Client: The target is the bacterial MPN domain-containing protein, and the binder is a nanobody, with each chain numbered sequentially.
Target sequence: MLSLERRYVDEVIAHAREDAPNECCGIIAGRDGRPTQLYRAVNAEASPYRYNVDPKDLLRIYRDLDNHGWDVLAIYHSHTHTEAYPSPTDVSLAAWPEAYYLIVSLADEAKPVLRAFRIQDGRVTEHELQVVDDAGAHLDAAR
Starting nanobody sequence: DVQLVESGGGLVQPGGSLRLSCAASESISKFLFIAWYRQGPGEQRELVAVIFSFGGTDYADSVKGRFTISRDNAKNMVYLLMSNLRPEDTAVYYCNRNDRAPWGQGTQVTVSS

The two are predicted to dock like this:
Amino acid sequence: MLSLERRYVDEVIAHAREDAPNECCGIIAGRDGRPTQLYRAVNAEASPYRYNVDPKDLLRIYRDLDNHGWDVLAIYHSHTHTEAYPSPTDVSLAAWPEAYYLIVSLADEAKPVLRAFRIQDGRVTEHELQVVDDAGAHLDAAR
Amino acid sequence: DVQLVESGGGLVQPGGSLRLSCAASESISKFLFIAWYRQGPGEQRELVAVIFSFGGTDYADSVKGRFTISRDNAKNMVYLLMSNLRPEDTAVYYCNRNDRAPWGQGTQVTVSS
């Protein structure tokens, strides 16, 4: 199960909409299974059909994770035309077996769909996404 | 507490090739990235190549097309295959997982006619 505060879900959707019709991508850092920070990344493909995180941007993000002692909780990207499910390309390029793959679909722009997966040895398993409205979301909104 | 040990350096003529090795004391599949750096005499340490946990790579412009970083998770090894070596590639080469101290002893590469 992946638990995200509403602010992270909202940010993923906002990023997907801003980058449409190109796919967006990014990283949600965590500690002990709890999200700590979201990083928007640059899609080096600049494409509506696939994504590739810009290596220089990824290195900058990974350095910050390492400096804080955070891990990669989730990798996210958007599908601008298709369902929220890993493509064959997504599966073949998956390299984070311990992280969640969070996919947002804008196939219906009025009703974005988010789904969470793990991809291990070419096998896709869906996991529950729980959206939490907690004190952290209220504190972020007040600021 | 992860130890990374560099090896495979040596003296080589211009146009030659070397393969550097980076041996890790624990599983490299847990690292977000591992990178090769180099430091020439009187120079600052510079990034040469990086390999990410997802398998993607990136290179400094000065080595692009000549150097290849790779990894073998089963052996806990990261490699740097250097081809078409030039005198300006002369440096001590280091591998590192967090871009900062502690650094290993490195491995000297000398490209000289």
Structures and outcomes alike are computed, the effects being judged from interface scores and not from any experiment. In the first trial, F33 in the binder's CDR1 becomes glutamate, F33->E. How does it fare?

Consultant: The predicted effect is negative, so F33 stays. In the starting design, F33 packs against the target's L59 and Y62. With E33, the model gives no dependable placement at the interface. A likely reason is that a charged side chain is a poor replacement for an aromatic ring beside leucine and tyrosine.

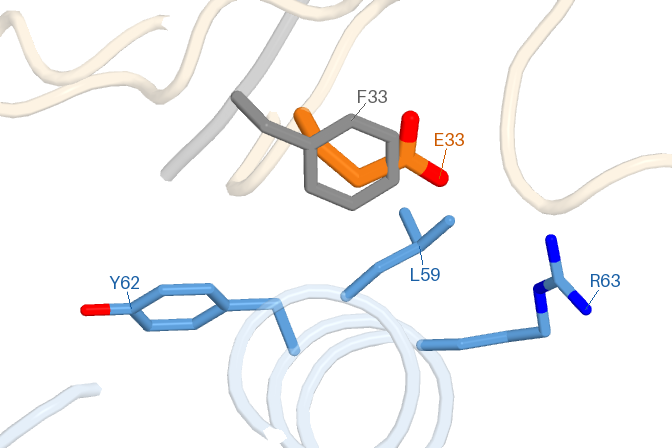
F33->E, with the old side chain in gray, the new one in orange and the target's L59, Y62 and R63 in blue. Only one of the repeated predictions is pictured each time, with dashes for its possible hydrogen bonds; the description keeps to bonds found in a majority of the models.

Client: Next is CDR2, where S53->P puts a proline in the middle of the loop.

Consultant: Predicted affinity decreases, and the serine is kept. S53 makes only slight contact with the target's Y62, A95 and W96, and P53 has no reliable modelled position. Proline is rigid and nonpolar where serine is small and polar, which may not suit the loop here, though such faint contacts explain little.

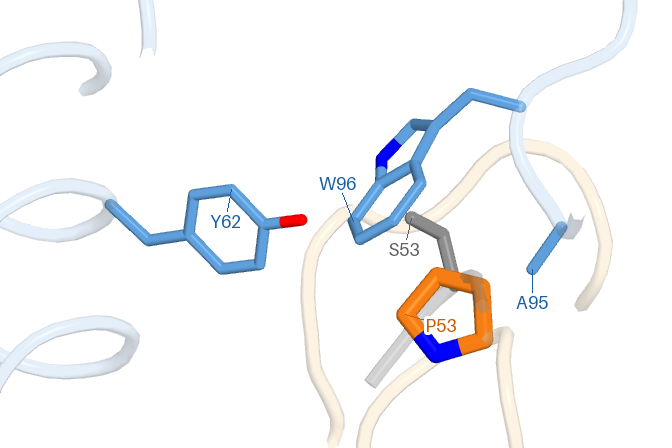
S53->P, shown with the target's Y62, A95 and W96.

Client: Two residues along the same loop, G55->I swaps a glycine for a bulky, branched residue.

Consultant: This substitution is disfavored by the calculation, and the working design keeps G55. The glycine has no steady contact with the target, and I55 gains none that can be trusted. The contacts therefore don't explain the result. One possibility is that the loop needs glycine's small size and flexibility.

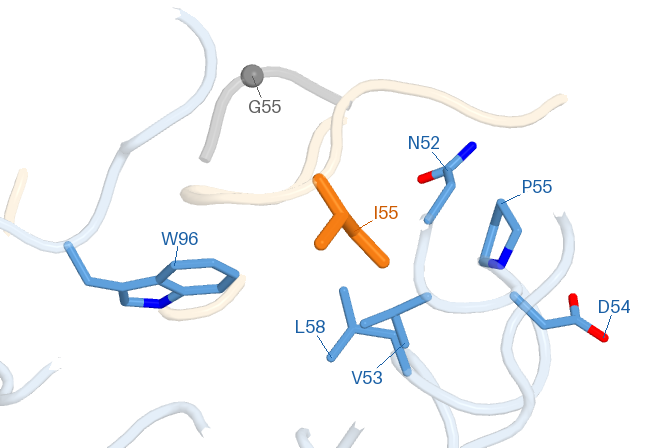
G55->I, laid onto the earlier design's pose, near the target's P55, L58 and W96.

Client: What about a pair in CDR1, L32->V together with F33->E?

Consultant: The pair is inferior by the score, and neither change is carried forward. L32 packs on the target's Y62 and L65, while F33 covers L59 and Y62. Neither V32 nor E33 is placed with confidence. F33->E is also unfavorable alone, so it may account for much of the loss, but the trial can't say what V32 contributes.

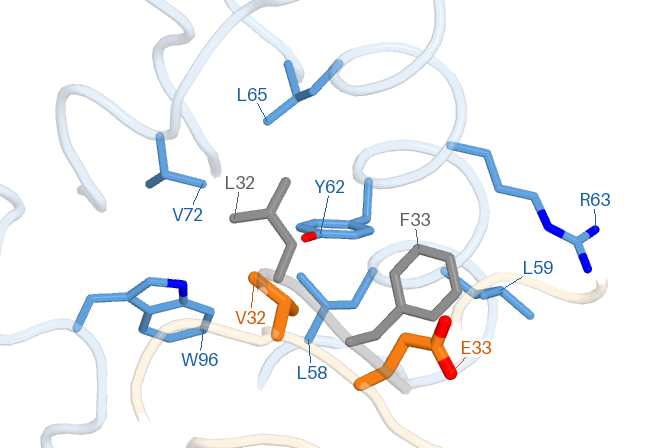
L32->V and F33->E, with the target's L59, Y62 and L65 among the residues drawn.

Client: Back in CDR2, F52->Y keeps the ring and adds a hydroxyl.

Consultant: By the score, Y52 is worse than F52, so the phenylalanine remains. F52 packs against four target residues: P55, L58, L59 and Y62. The model finds no settled pose for Y52. The surroundings are largely nonpolar, so the added polar group is probably unwelcome.

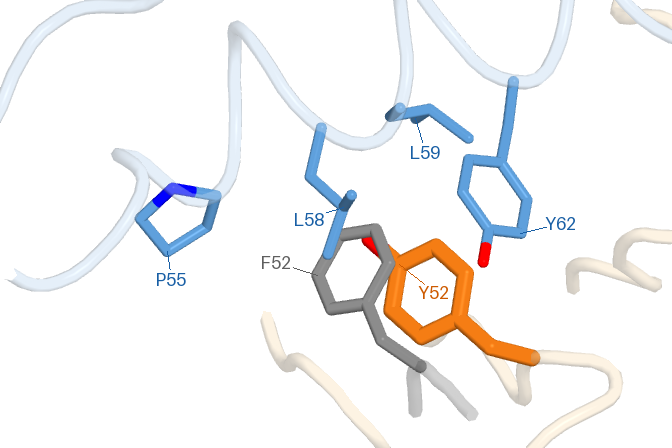
F52->Y, with the target's P55, L58, L59 and Y62.

Client: Another pair follows: L32->Y in CDR1 and R97->I in CDR3.

Consultant: The calculation disfavors it, and both original residues stay. L32 packs on the target's Y62 and L65, and R97 only grazes D66. Neither new side chain has a trustworthy position. Losing a positive charge near the target's aspartate could hurt, but the two changes came together, so the blame can't be divided.

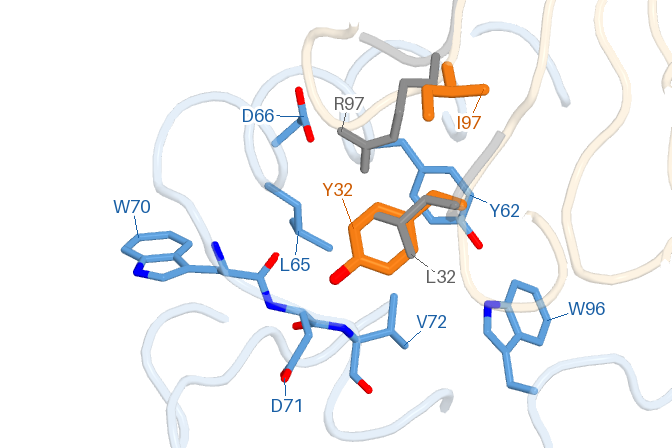
L32->Y and R97->I, laid onto the earlier design's pose, with the target's Y62, L65 and D66 among the residues drawn.

Client: At position 52 again, F52->W offers a larger aromatic.

Consultant: The predicted effect is negative here too, and F52 is retained. The phenylalanine's packing on the target's P55, L58, L59 and Y62 isn't replaced by any confident placement of W52. Tryptophan is nonpolar enough for the site, so its extra bulk is the likelier problem. Together with F52->Y, this suggests the site is particular about more than aromaticity.

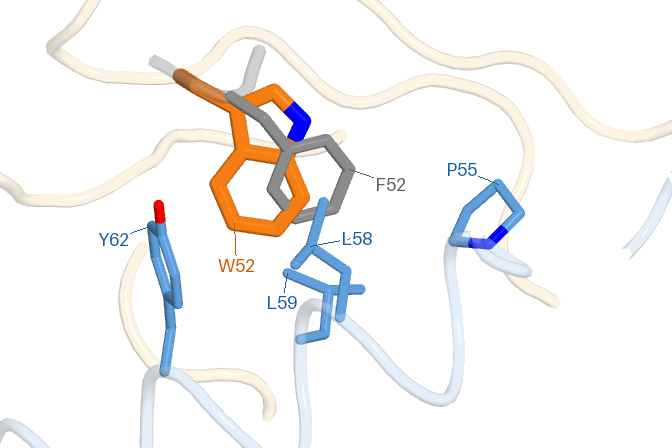
F52->W, with the target's P55, L58, L59 and Y62.

Client: The next trial joins L32->F in CDR1 with D58->K at the end of CDR2.

Consultant: Predicted affinity falls, and the working design is unchanged. L32 packs on the target's Y62 and L65. D58 packs on P55 and forms a salt bridge with K56. Neither F32 nor K58 is confidently posed. K58 would set a positive charge near the target's own lysine, a plausible source of trouble, but the trial doesn't separate it from F32.

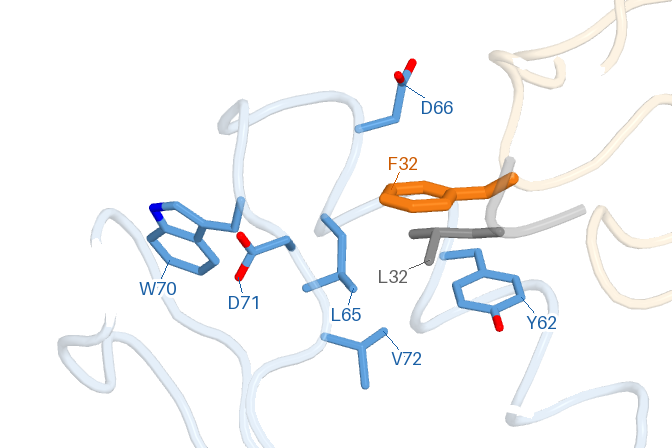
L32->F, with the target's Y62, L65 and D66 among the residues drawn.

Client: Then L32->P, on its own.

Consultant: It is inferior by the score, so L32 stays. The leucine's packing on the target's Y62 and L65 has no dependable counterpart in P32. Proline is shorter and more rigid, so it probably can't reach across these residues as leucine does.

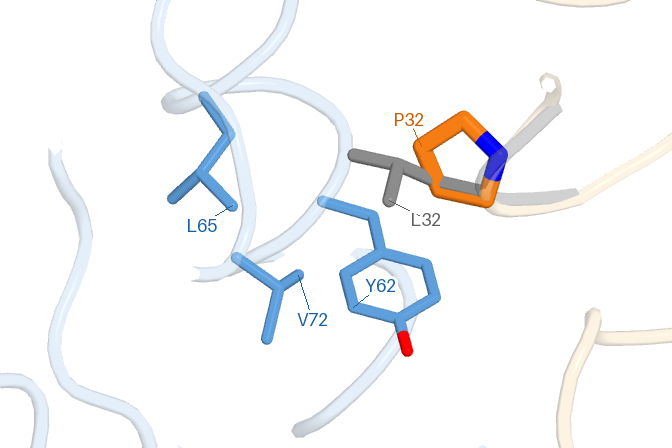
L32->P, laid onto the earlier design's pose, with the target's Y62, L65 and V72.

Client: How about F54->L in CDR2 with R100->P in CDR3?

Consultant: This pair is disfavored, and neither substitution is kept. F54 packs on the target's L58, A95 and W96. R100 forms a salt bridge with D66 and a hydrogen bond to N67. The model places neither L54 nor P100 with confidence. Proline can't supply arginine's charge, which may matter, but the effect of L54 remains unknown.

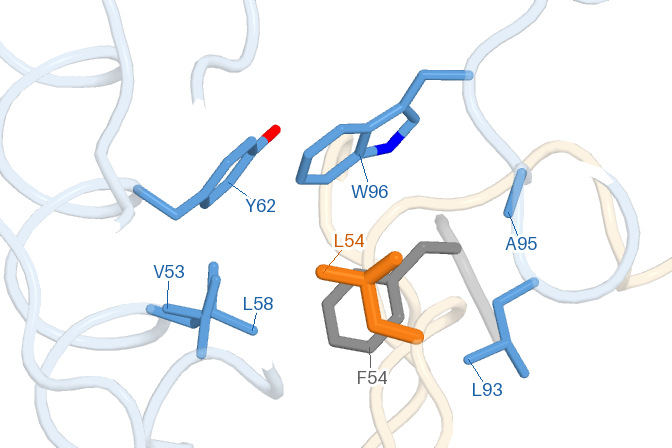
F54->L, with the target's L58, A95 and W96 among the residues drawn.

Client: F54 is also replaced in the next trial, F54->W with T57->I, both in CDR2.

Consultant: Again the predicted effect is negative, and F54 and T57 both remain. F54 packs on the target's L58, A95 and W96, whereas T57 has only a marginal contact with P55. No reliable pose emerges for either replacement. Extra bulk at 54 could be a burden, but the change at 57 came with it, so W54 isn't judged alone.

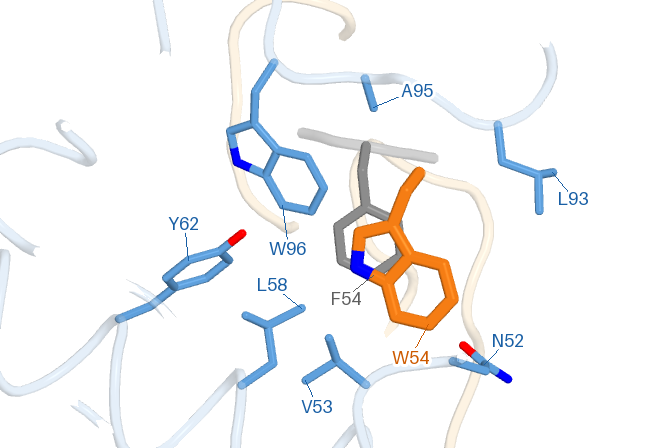
F54->W, with the target's L58, A95 and W96 among the residues drawn.

Client: Now two neighbors in CDR2 become basic, F52->K and S53->R.

Consultant: The score ranks the pair below the working design, which keeps F52 and S53. F52 packs on the target's P55, L58, L59 and Y62, while S53 touches Y62, A95 and W96 only lightly. Neither K52 nor R53 is placed reliably. Putting a charge where a phenylalanine meets mostly nonpolar residues is the likelier fault, but this trial leaves R53 untested by itself.

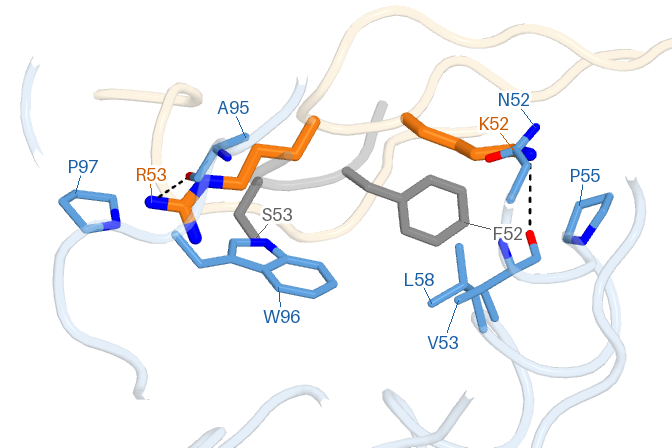
F52->K and S53->R, with the target's P55, L58, W96 and P97 among the residues drawn.

Client: In CDR1, F33->Y adds a hydroxyl to the ring.

Consultant: The predicted effect is neutral: Y33 ranks about level with F33, and the working design keeps the phenylalanine. Y33 still packs on the target's L59 and Y62, and also reaches R63. Keeping the aromatic ring probably preserves most of what matters here, in contrast to the loss seen with F33->E.

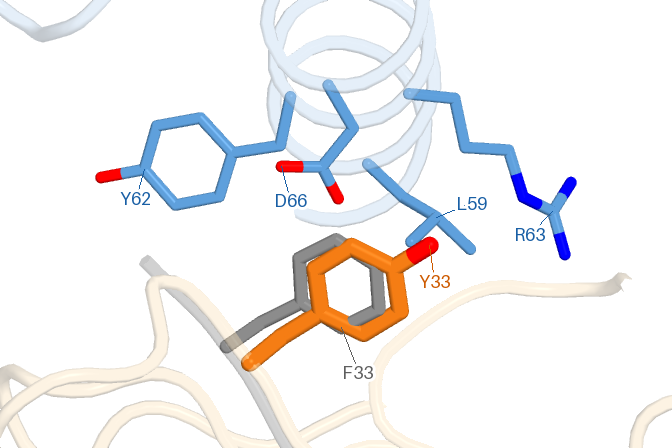
F33->Y, with the target's L59, Y62, R63 and D66.

Client: Position 53 comes up again, with S53->L.

Consultant: Predicted affinity decreases, and S53 remains. Its slight contacts with the target's Y62, A95 and W96 give way to no confident placement of L53. Leucine is larger and nonpolar, and that appears not to suit the position, though the contacts don't show why.

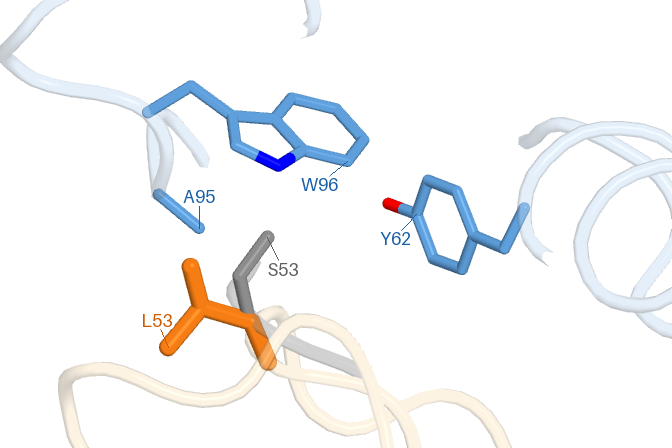
S53->L, with the target's Y62, A95 and W96.

Client: And S53->V, a smaller nonpolar side chain?

Consultant: That is disfavored as well, so the serine holds its place. As with leucine, the light touches on the target's Y62, A95 and W96 aren't replaced by a dependable pose. Since valine is smaller than leucine, size alone seems an incomplete explanation. Loss of polarity is common to both.

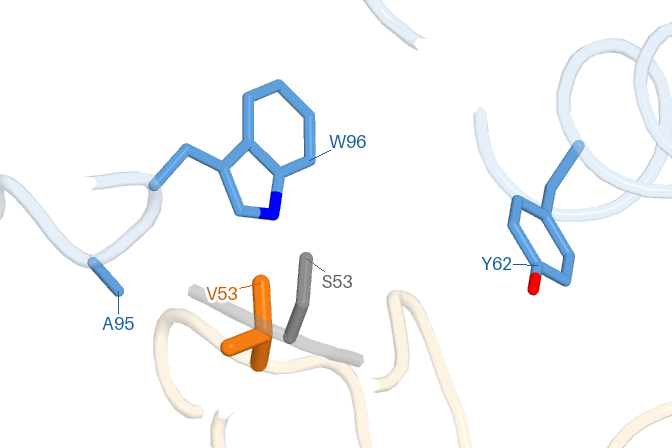
S53->V, with the target's Y62, A95 and W96.

Client: In CDR1, L32->R exchanges a nonpolar side chain for a long, positively charged one.

Consultant: Predicted affinity increases, and R32 is carried into the working design. L32 packs on the target's Y62 and L65. R32 keeps both contacts and adds a salt bridge with D66 and a hydrogen bond to the backbone of W70. Elsewhere, the binder's L47 now packs on L59. Arginine probably succeeds because its long chain can pack while its charge pairs with the aspartate.

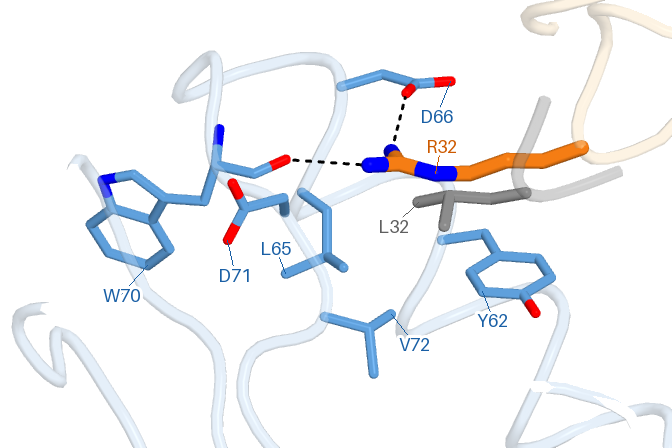
L32->R, with the target's Y62, L65, D66 and W70 among the residues drawn.

Client: With R32 in place, two CDR3 residues change together: D99->E and R100->K. Each keeps its charge.

Consultant: The pair is superior by the score, and both substitutions join the working design. E99 keeps D99's packing and salt bridge with the target's R63, and K100 keeps R100's hydrogen bond to N67. Elsewhere, the binder's F54 gains packing on W96, while L47 loses its contact with L59. With the direct contacts essentially preserved, they don't explain the gain, nor can it be assigned to either residue.

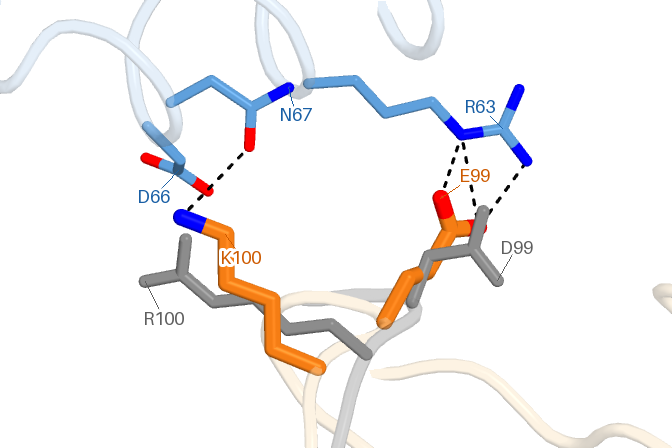
D99->E and R100->K, with the target's R63, D66 and N67.

Client: Onto that design goes S53->R in CDR2, this time without a change at F52.

Consultant: It is favored by the calculation, and R53 is carried forward. In this design S53 has no steady contact with the target, whereas R53 forms a salt bridge with E98. The binder's F54 shifts too, gaining packing on P97 but losing it on L58 and W96. The new charge pairing probably outweighs those losses. It also hints that F52->K was the damaging half of the earlier pair, though the rest of the design has changed since then.

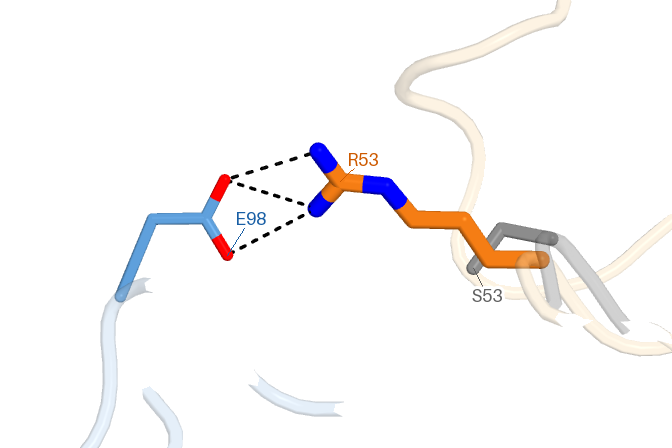
S53->R, with the target's E98.

Client: Which design is best overall, and what does it contain?

Consultant: The best is the working design after S53->R. It carries L32->R, S53->R, D99->E and R100->K, and it ranks far better than the start by the score. Its interface is modelled with confidence, but whether it really binds is unknown.
Final nanobody sequence: DVQLVESGGGLVQPGGSLRLSCAASESISKFRFIAWYRQGPGEQRELVAVIFRFGGTDYADSVKGRFTISRDNAKNMVYLLMSNLRPEDTAVYYCNRNEKAPWGQGTQVTVSS

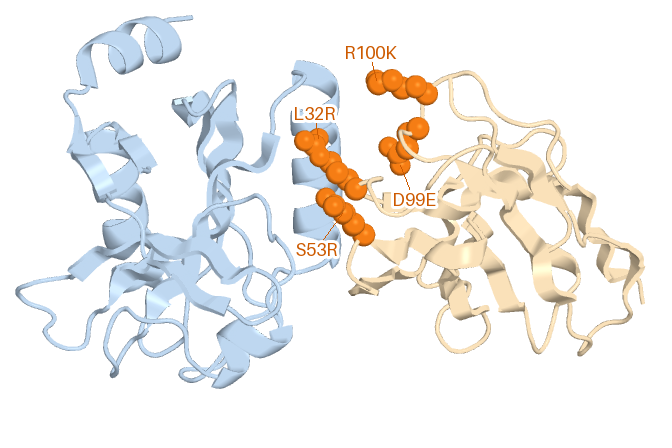
The whole final complex, with the target in pale blue, the binder in pale orange and the side chains that differ from the start as orange spheres.

Client: What, then, does this target want from a binder?

Consultant: The predictions favor a nonpolar, aromatic core ringed by matched charges. At the core, F52 covers the target's P55, L58, L59 and Y62. Phenylalanine is preferred there: tyrosine and tryptophan each lose out alone, and lysine does so in a pair. Position 33 also wants an aromatic ring over L59 and Y62, but accepts phenylalanine or tyrosine about equally, while glutamate is disfavored. F54 packs near A95 and P97 in the final design. Leucine and tryptophan fared poorly there, but only alongside other changes, so that preference is less certain.

Around this core, charge should complement the target. Position 32 favors arginine, which packs on Y62 and L65 and pairs with D66. Proline is disfavored there, while valine, tyrosine and phenylalanine were tried only in losing pairs. Position 53 favors arginine facing E98. Proline, leucine and valine all did worse than serine, although in an earlier version of the design. An acid at 99 suits R63, with aspartate and glutamate both making the salt bridge. At 58, aspartate pairs with K56, and lysine appeared only in a losing pair. A basic residue at 100 looks sensible, but its separate effect is unresolved.

What to avoid, by these predictions, is charge within the core at 33 and probably at 52, nonpolar replacements at 53, and isoleucine in place of G55. An added charge is best placed where an opposite charge on the target can meet it.